Computed Mutations of a Nanobody against a Streptomyces Anti-Sigma Factor Antagonist

A single lysine stands out on the target site: it is the only side chain there sure to carry a positive charge. Around it lie several serines, two histidines, an aspartate, a lone tryptophan and a broad group of isoleucines, leucines and valines. The target is an anti-sigma factor antagonist from Streptomyces, a type of protein that binds an anti-sigma factor and so frees a sigma factor to act in transcription. The binder is a nanobody, whose three variable loops (CDR1, CDR2 and CDR3) can all take part in binding. The structures and the binding effects described here are all calculated; none is an experimental result.

Target sequence: MTPIHDADRPARRLRAEQRTAAGIRVVSLHGEIDHNAKDLLRKALGPYDARPAHIVADLGGVTFLDSSGISVFIAAHQQIADAGGWLRIAAPQEAVREVLRLVTVDSVIACYPTLEQALSG
Starting binder sequence: EVQLQASGGGLVQAGGSLRLSCAASGSGFVVIFMAWYRQSPGKERELVAKSMGRKRIYADSVKGRFTISNDAAKNTVDLQMNSLKPEDTAVYYCNAVTFPEDSPDVKREDVWGQGTQVTVSS

Co-folded model of the target and the binder:
């Protein structure tokens, strides 16, 4: 019997939790960020048009990131910055950090090794 | 498919100014950053300026004279060139670093414009 592909299991589906710490919205993400995660990720990082948003995307629980997810982060970064806010990435695991570095996103969106550093700026 | 359209080149006297503009158009891509390069006859293409989010990087030979700016919503980058010198004479190329918007593969691509001639006379 062939095992079920890991990509078909619900446990890899992206989950997002939000909280506010000192005026900063912390979006804690868990699972895989792929094409299927785009709408949830976009919703978790938004809205950005009502007032300046200070957002930390905590990637500590993220195990996979592809171009679909990167495109959402880039668009969110641009829209948040246009509204006078900022978006920071915190605690990417090694594989995800390497993807961000490969496409040079870590030079465009501020990336921090820990959530505490991202909050301190 | 991504295409870059550049404009603003021409002939100018030393000490003068020119503004180059470049726009990325097409669908299915995300622009990560944009840059200007130049190439003089007999020389290799060299970086002039790069706009990466809030970070701006300039070649030493143009610092203080050239200013790069971008409009991320329009996928455009401009290069304001002041205090032009004859050694700035070159073909100027717009560059965009992109990746496919909806792909399981994460692969960076460099896209280049056709070039625009800038000639600075003595």

Residues are numbered sequentially along each chain as shown, not by an antibody scheme. The lysine is Lys38 of the target, and the site around it includes His35, Asp66, Ser67, Ser68, Ile70, Ser71 and Ile74, with Val99, Leu102, Val103, Thr104, Val105 and Val108 further along the chain. Each trial is compared with the parent, the best design so far, which at first is the starting binder.

Trial 1 makes the mutation Lys55 to Tyr in the binder's CDR2. It is inferior by the score, and the parent stays. Neither version has a modelled placement reliable enough to show its contacts, so the structure offers no reason. What changes is the chemistry: a flexible, positively charged side chain gives way to a flat aromatic one.

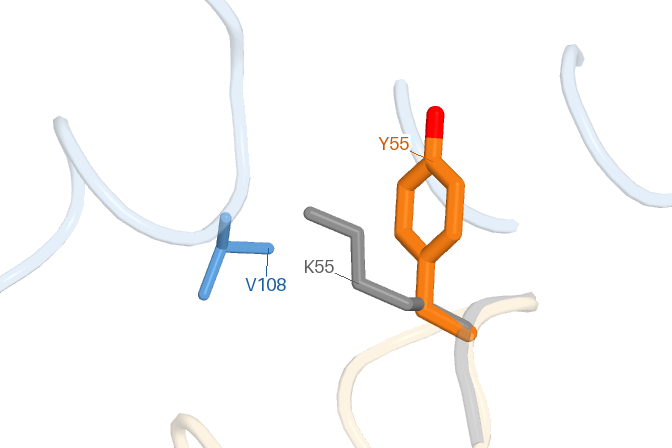
Close-up of Lys55 to Tyr, old side chain gray and new one orange, with the target's Val108 in blue; the old binder is laid onto the new pose. Only one of the repeated predictions is pictured each time, with dashes for its possible hydrogen bonds; some don't hold up in repeat predictions, and the text doesn't count them.

Trial 2 turns to CDR3 with two mutations, Ser103 to Thr and Asp105 to Ser. Together they are predicted to be tolerated, with no clear change, and the parent is kept. The first adds a methyl group and keeps the hydroxyl; the second removes a negative charge. There is still no dependable pose, so the contacts cannot say whether both are neutral or whether one offsets the other.

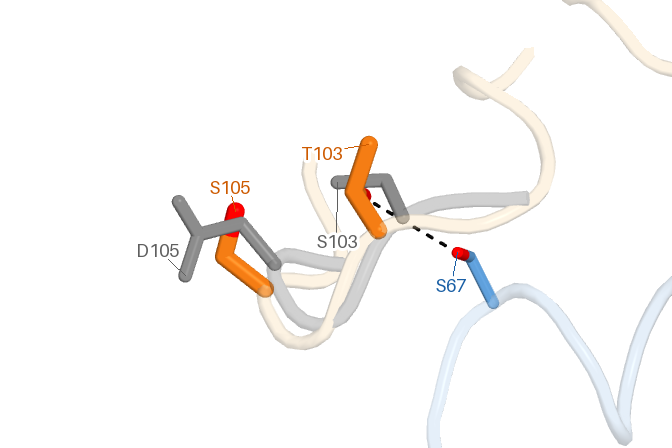
Close-up of Ser103 to Thr and Asp105 to Ser, with the target's Ser67.

In trial 3 the mutation is Val30 to Ala, in CDR1. It performs on a par with the parent in silico and is not carried forward. Alanine is still nonpolar but smaller, so it has less surface to bury. Without a trustworthy pose, it remains open whether position 30 matters in this background.

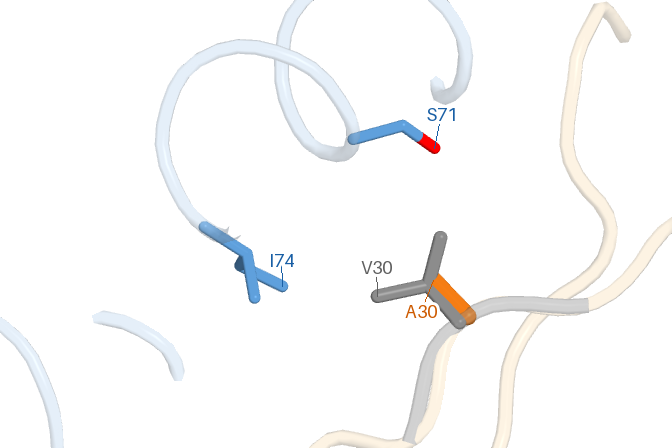
Close-up of Val30 to Ala, with the target's Ser71 and Ile74.

Trial 4 replaces Pro104 with Ser, in CDR3. This too is predicted to be tolerated, leaving the score about level and the parent unchanged. Serine lacks proline's rigid ring and is more polar, but no reliable contacts are available to show why the exchange costs so little.

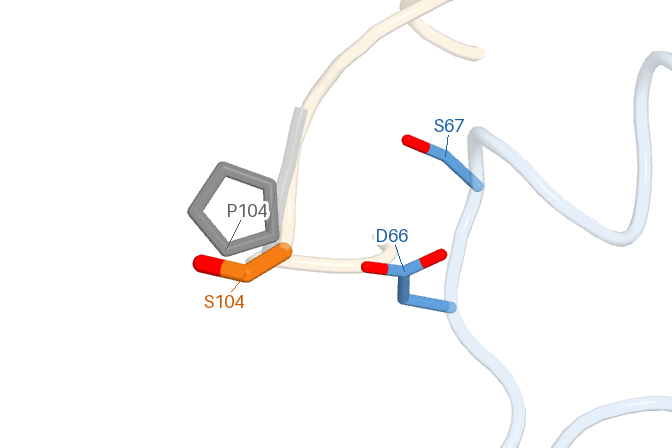
Close-up of Pro104 to Ser, with the target's Asp66 and Ser67.

The mutation of trial 5 is Lys107 to Tyr, near the end of CDR3. It is far superior by the score and becomes the new parent. Lys107 had no contacts that could be read with confidence; Tyr107 lies at the edge of the interface, lightly touching the target's Leu102 and Val103. An aromatic ring probably suits these aliphatic neighbors better than a charged lysine does, though such slight contact hardly accounts for so large a gain. The pose is now dependable enough for contacts to be described.

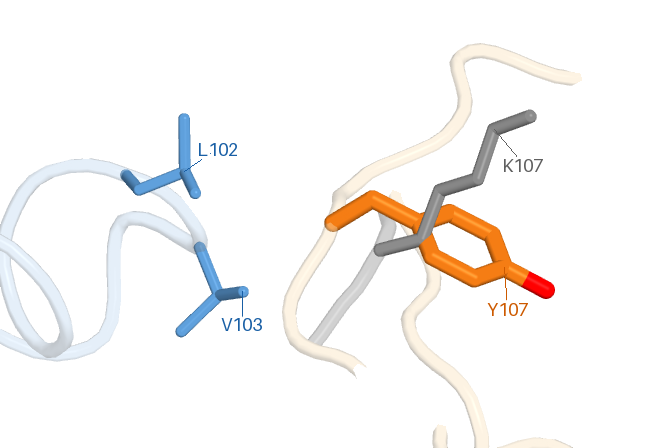
Close-up of Lys107 to Tyr, with the target's Leu102 and Val103.

Trial 6 pairs Val30 to His in CDR1 with Ser103 to Val in CDR3. The pair is predicted to be strongly damaging, and the parent stays. In the parent, Val30 rests against the target's Ile74, while the backbone of Ser103 hydrogen-bonds with Ser67 and Ser68. The variant has no reliable pose in which to find either contact. Histidine is more polar than valine and probably suits Ile74 less well, but the two effects cannot be separated.

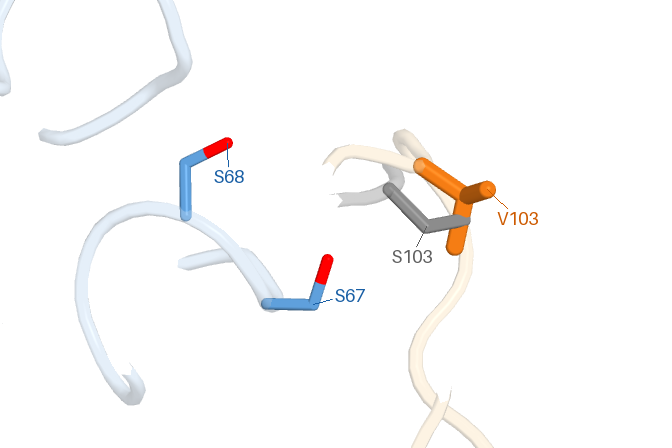
Close-up of Ser103 to Val, with the target's Ser67 and Ser68.

Trial 7 combines Phe33 to Tyr in CDR1 with Phe99 to Leu in CDR3. The combination outperforms the parent by a wide margin in silico and replaces it. Phe33 only grazed the target's Thr104; Tyr33 grazes both Thr104 and Val108. Phe99 covered Ser67, Ile70, Ser71, Ile74 and Val103, whereas Leu99 keeps only Ser67 and Ile70. Elsewhere, the binder's Pro100 now packs against Ser67 and the backbone of Glu101 hydrogen-bonds to Lys38, while Val30 loses Ile74 and Val106 loses Leu102. The smaller leucine may let the neighboring loop settle closer, but the gain belongs to the pair.

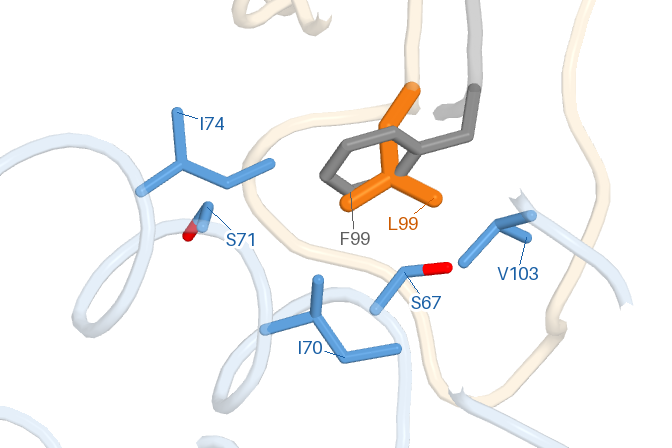
Close-up of Phe99 to Leu, with the target's Ser67, Ile70, Ser71, Ile74 and Val103.

Trial 8 tests Arg54 to Gln in CDR2 together with Leu99 to Pro in CDR3. The pair is far inferior by the score and is dropped. In the parent, the side chain of Arg54 hydrogen-bonds to the backbone of the target's Gly85, and Leu99 packs against Ser67 and Ile70. With the variant, the model settles on no dependable pose. Glutamine is shorter than arginine and proline is more rigid than leucine, so either could contribute.

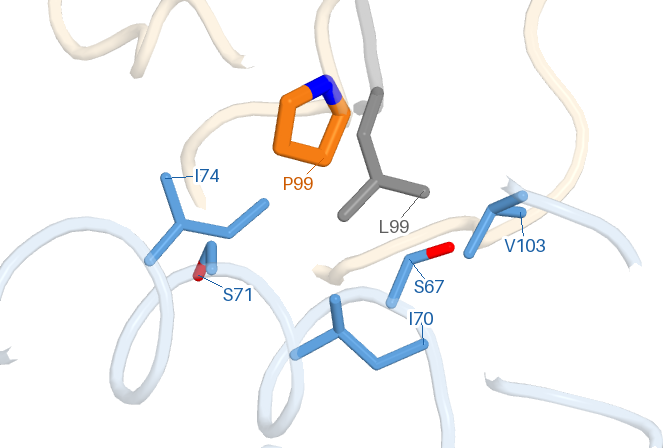
Close-up of Leu99 to Pro, with the target's Ser67, Ile70, Ser71, Ile74 and Val103; the variant is laid onto the earlier design's pose.

Trial 9 brings two CDR3 mutations, Leu99 to Ser and Asp102 to Glu. They are predicted to impair binding severely, so the parent remains. Its Asp102 forms a salt bridge with the target's Lys38, hydrogen-bonds to His35 and Ser68, and packs against His35. Glutamate has the same charge but is longer, which may not suit so closely engaged a position. Serine also gives up leucine's nonpolar surface near Ile70. The trial does not show which change costs more.

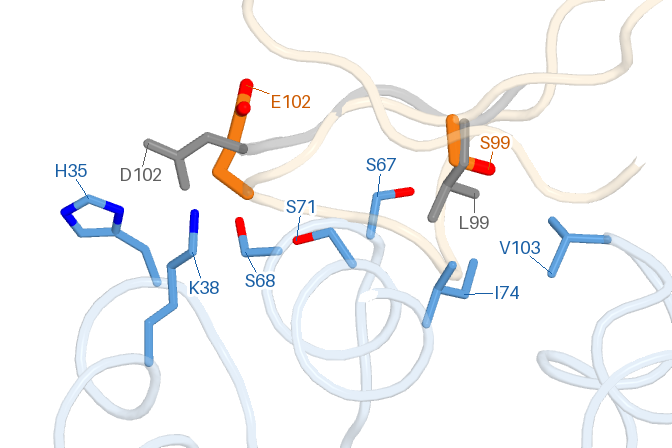
Close-up of Asp102 to Glu and Leu99 to Ser, with the target's His35, Lys38, Ser67, Ser68, Ser71, Ile74 and Val103; the variant is laid onto the earlier design's pose.

Trial 10 joins Tyr33 to Glu in CDR1 with Ser103 to Asn in CDR3. This variant greatly underperforms the parent in silico and is set aside. Tyr33 lightly meets the target's Thr104 and Val108, and the backbone of Ser103 bonds with Ser67 and Ser68; neither contact can be confirmed in the variant. A negative charge beside Val108 is a plausible cost, though the share due to asparagine is unknown.

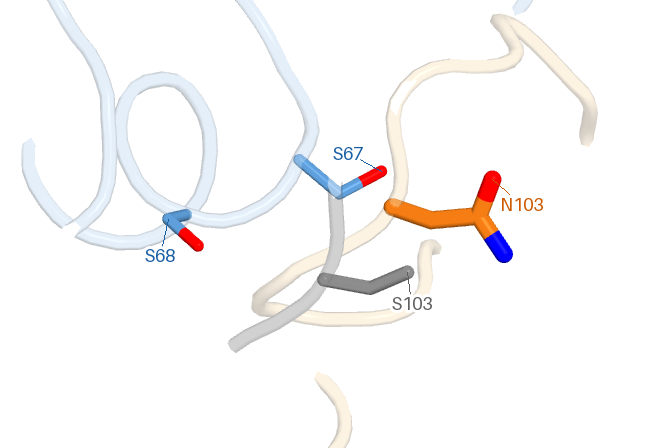
Close-up of Ser103 to Asn, with the target's Ser67 and Ser68; the variant is laid onto the earlier design's pose.

In trial 11, Leu99 goes back to Phe and Pro100 becomes His, both in CDR3. The double mutant is predicted to be highly damaging, and the parent holds. Leu99 packs against the target's Ser67 and Ile70, and Pro100 against Ser67, but the variant has no reliable pose. The bulk of phenylalanine may no longer fit here; equally, the loss of proline may be responsible.

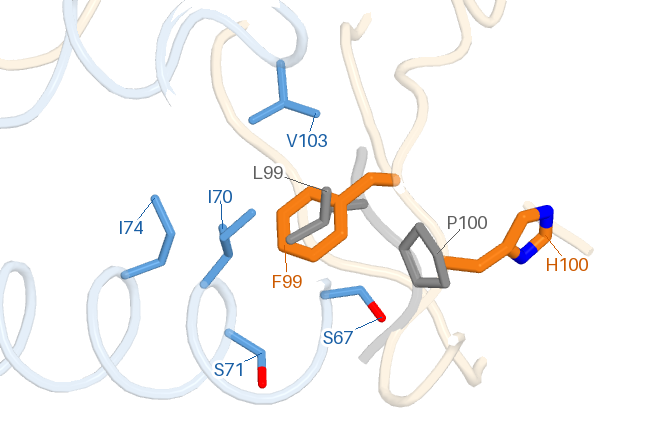
Close-up of Leu99 to Phe and Pro100 to His, with the target's Ser67, Ile70, Ser71, Ile74 and Val103.

Trial 12 changes Asp105 to Tyr and Arg108 to Ser, again in CDR3. Together they are predicted to be advantageous, by a plain margin, and give the new parent. Position 105 keeps its backbone hydrogen bond to the target's Ser67. Arg108 packed against Val103 and Thr104 and hydrogen-bonded to Thr104; Ser108 touches only Val103. In exchange, Val30 regains Ile74, Tyr33 packs against Thr104 and Leu99 reaches Ser71, though Met52 loses Ser107. Removing a charge next to Val103 may help, but neither mutation is tested alone.

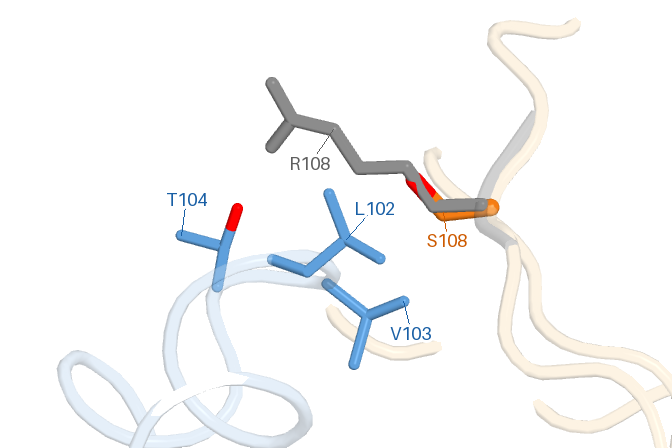
Close-up of Arg108 to Ser, with the target's Leu102, Val103 and Thr104.

Trial 13 couples Ile32 to Phe in CDR1 with Ser108 back to Arg in CDR3. It is far inferior by the score, and the parent is retained. Ile32 sits on the target's Val103 and Val105; Phe32 adds Ile74 and Val108, and Arg108 recovers its hydrogen bond to Thr104. Yet Tyr33 loses Thr104 and Val108, and Leu99 loses Ser71. The larger ring and longer arginine may crowd their neighbors, so new contacts come at the expense of old ones.

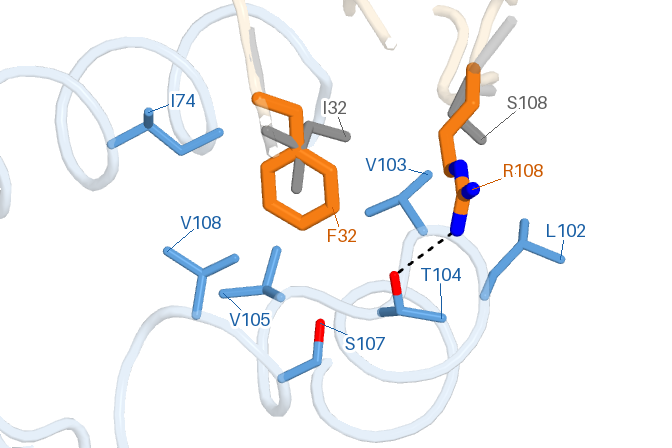
Close-up of Ile32 to Phe and Ser108 to Arg, with the target's Ile74, Leu102, Val103, Thr104, Val105, Ser107 and Val108.

Trial 14 puts Thr at position 55 in CDR2 and His at position 105 in CDR3, replacing Lys55 and Tyr105. The pair underperforms the parent in silico and is not adopted. Lys55 made only marginal contact with the target's Ser107, and Thr55 makes none that lasts. His105 keeps the backbone hydrogen bond to Ser67. These small differences do not fully explain the result.

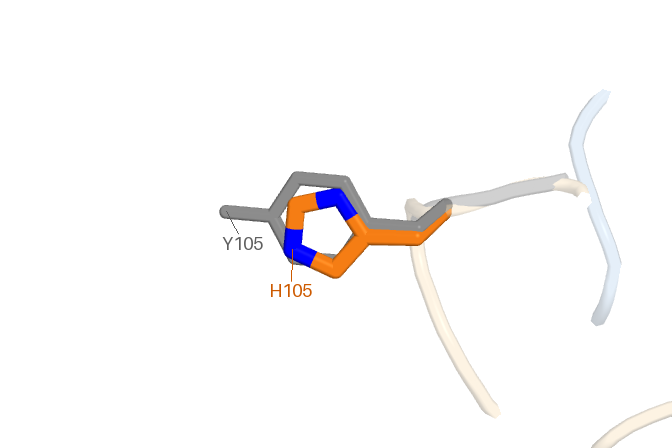
Close-up of Tyr105 to His, where no target residue is close enough to be drawn.

Trial 15 alters two nonpolar CDR3 residues, Leu99 to Asn and Val106 to Trp. Binding is predicted to be greatly impaired, and the parent stands. Leu99 packs against the target's Ser67, Ile70, Ser71 and Val103, and Val106 against Asp66, Ile70, Val99 and Val103. No dependable pose remains. Asparagine is too polar to replace leucine well near Ile70, and tryptophan is much larger than valine; either could be the cause.

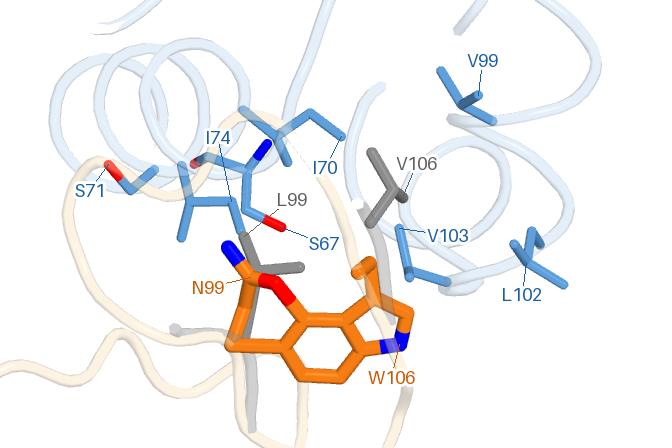
Close-up of Val106 to Trp and Leu99 to Asn, with the target's Ser67, Ile70, Ser71, Ile74, Val99, Leu102 and Val103; the variant is laid onto the earlier design's pose.

Trial 16 returns to Lys55 to Tyr in CDR2 and adds Pro100 to Leu in CDR3. The two are predicted to be severely damaging together, so the parent is unchanged. Tyr55 touches the target's Ser107 as faintly as Lys55 did. Pro100 packed against Ser67, whereas the backbone of Leu100 hydrogen-bonds to Ser67 and Ser71. Meanwhile Val30 loses Ile74, Leu99 loses Ser71, and the backbone of Glu101 loses Lys38. A more flexible residue at 100 may shift the loop, though Tyr55 was already unfavorable alone in the starting design.

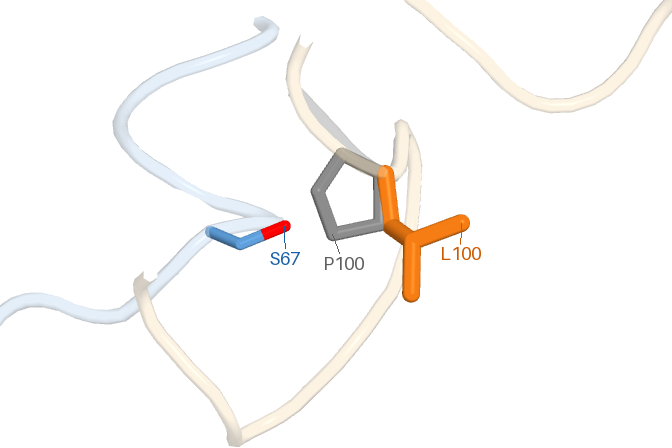
Close-up of Pro100 to Leu, with the target's Ser67.

Trial 17 replaces Asp102 with Phe and Ser108 with Asn, both in CDR3. The variant is far inferior by the score, and the parent is kept. Phe102 barely meets the target's Lys38, so the salt bridge and the contacts with His35 and Ser68 are gone. Asn108 still packs against Val103 and adds hydrogen bonds to Val103's backbone and to Thr104, while Ile32 shifts from Val103 toward Ile74 and Thr104. Losing the negative charge opposite Lys38 is the likeliest reason, although the mutations are not separated.

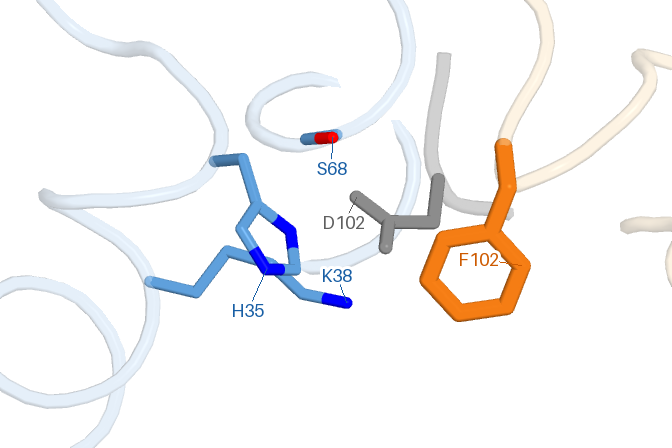
Close-up of Asp102 to Phe, with the target's His35, Lys38 and Ser68.

The best design overall is therefore the parent set in trial 12. It carries Phe33 to Tyr, Phe99 to Leu, Asp105 to Tyr, Lys107 to Tyr and Arg108 to Ser, and is far superior to the starting binder by the score.

Final binder sequence: EVQLQASGGGLVQAGGSLRLSCAASGSGFVVIYMAWYRQSPGKERELVAKSMGRKRIYADSVKGRFTISNDAAKNTVDLQMNSLKPEDTAVYYCNAVTLPEDSPYVYSEDVWGQGTQVTVSS

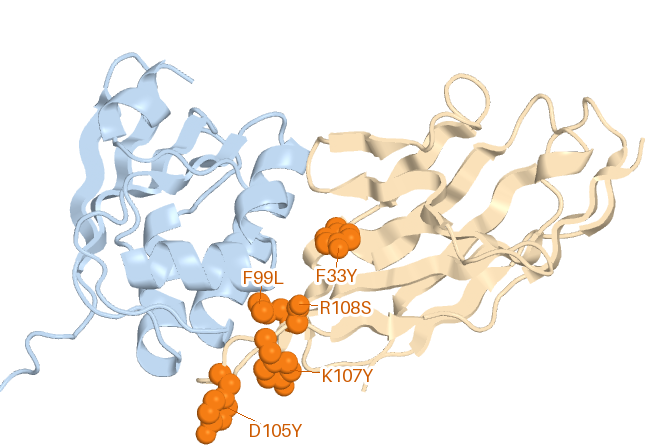
The whole final complex, target pale blue and binder pale orange, with the side chains that differ from the start as orange spheres.

What this target wants from a binder, as far as the predictions go, is a CDR3 that combines one well-placed acid with compact nonpolar side chains. Asp102 answers the target's Lys38, His35 and Ser68; both replacements, Glu and Phe, fall in losing pairs, so aspartate is the favored choice. Leucine is favored at 99, against Ser67, Ile70, Ser71 and Val103: polar Ser and Asn, rigid Pro and bulky Phe all appear in losing pairs. Proline at 100 and valine at 106 also look worth keeping, on thinner evidence. Serine at 103 offers its backbone to Ser67 and Ser68; threonine seems tolerated there in the starting design, while valine and asparagine occur only in poor pairs.

Around this core, the predictions favor tyrosine at 107, the clearest single gain, and tyrosine at 33 near Thr104 and Val108, where glutamate is best avoided. Small serine is preferred to arginine or asparagine at 108, even though both of those form more hydrogen bonds. Isoleucine at 32 and arginine at 54 are sensible to retain, and lysine at 55 is preferred to tyrosine. The broader lesson is that an added contact is not a gain in itself: several variants make new ones and still score worse, often as neighboring residues lose theirs. Most of these mutations were tried in pairs, so testing them singly would be the natural way to firm up the advice.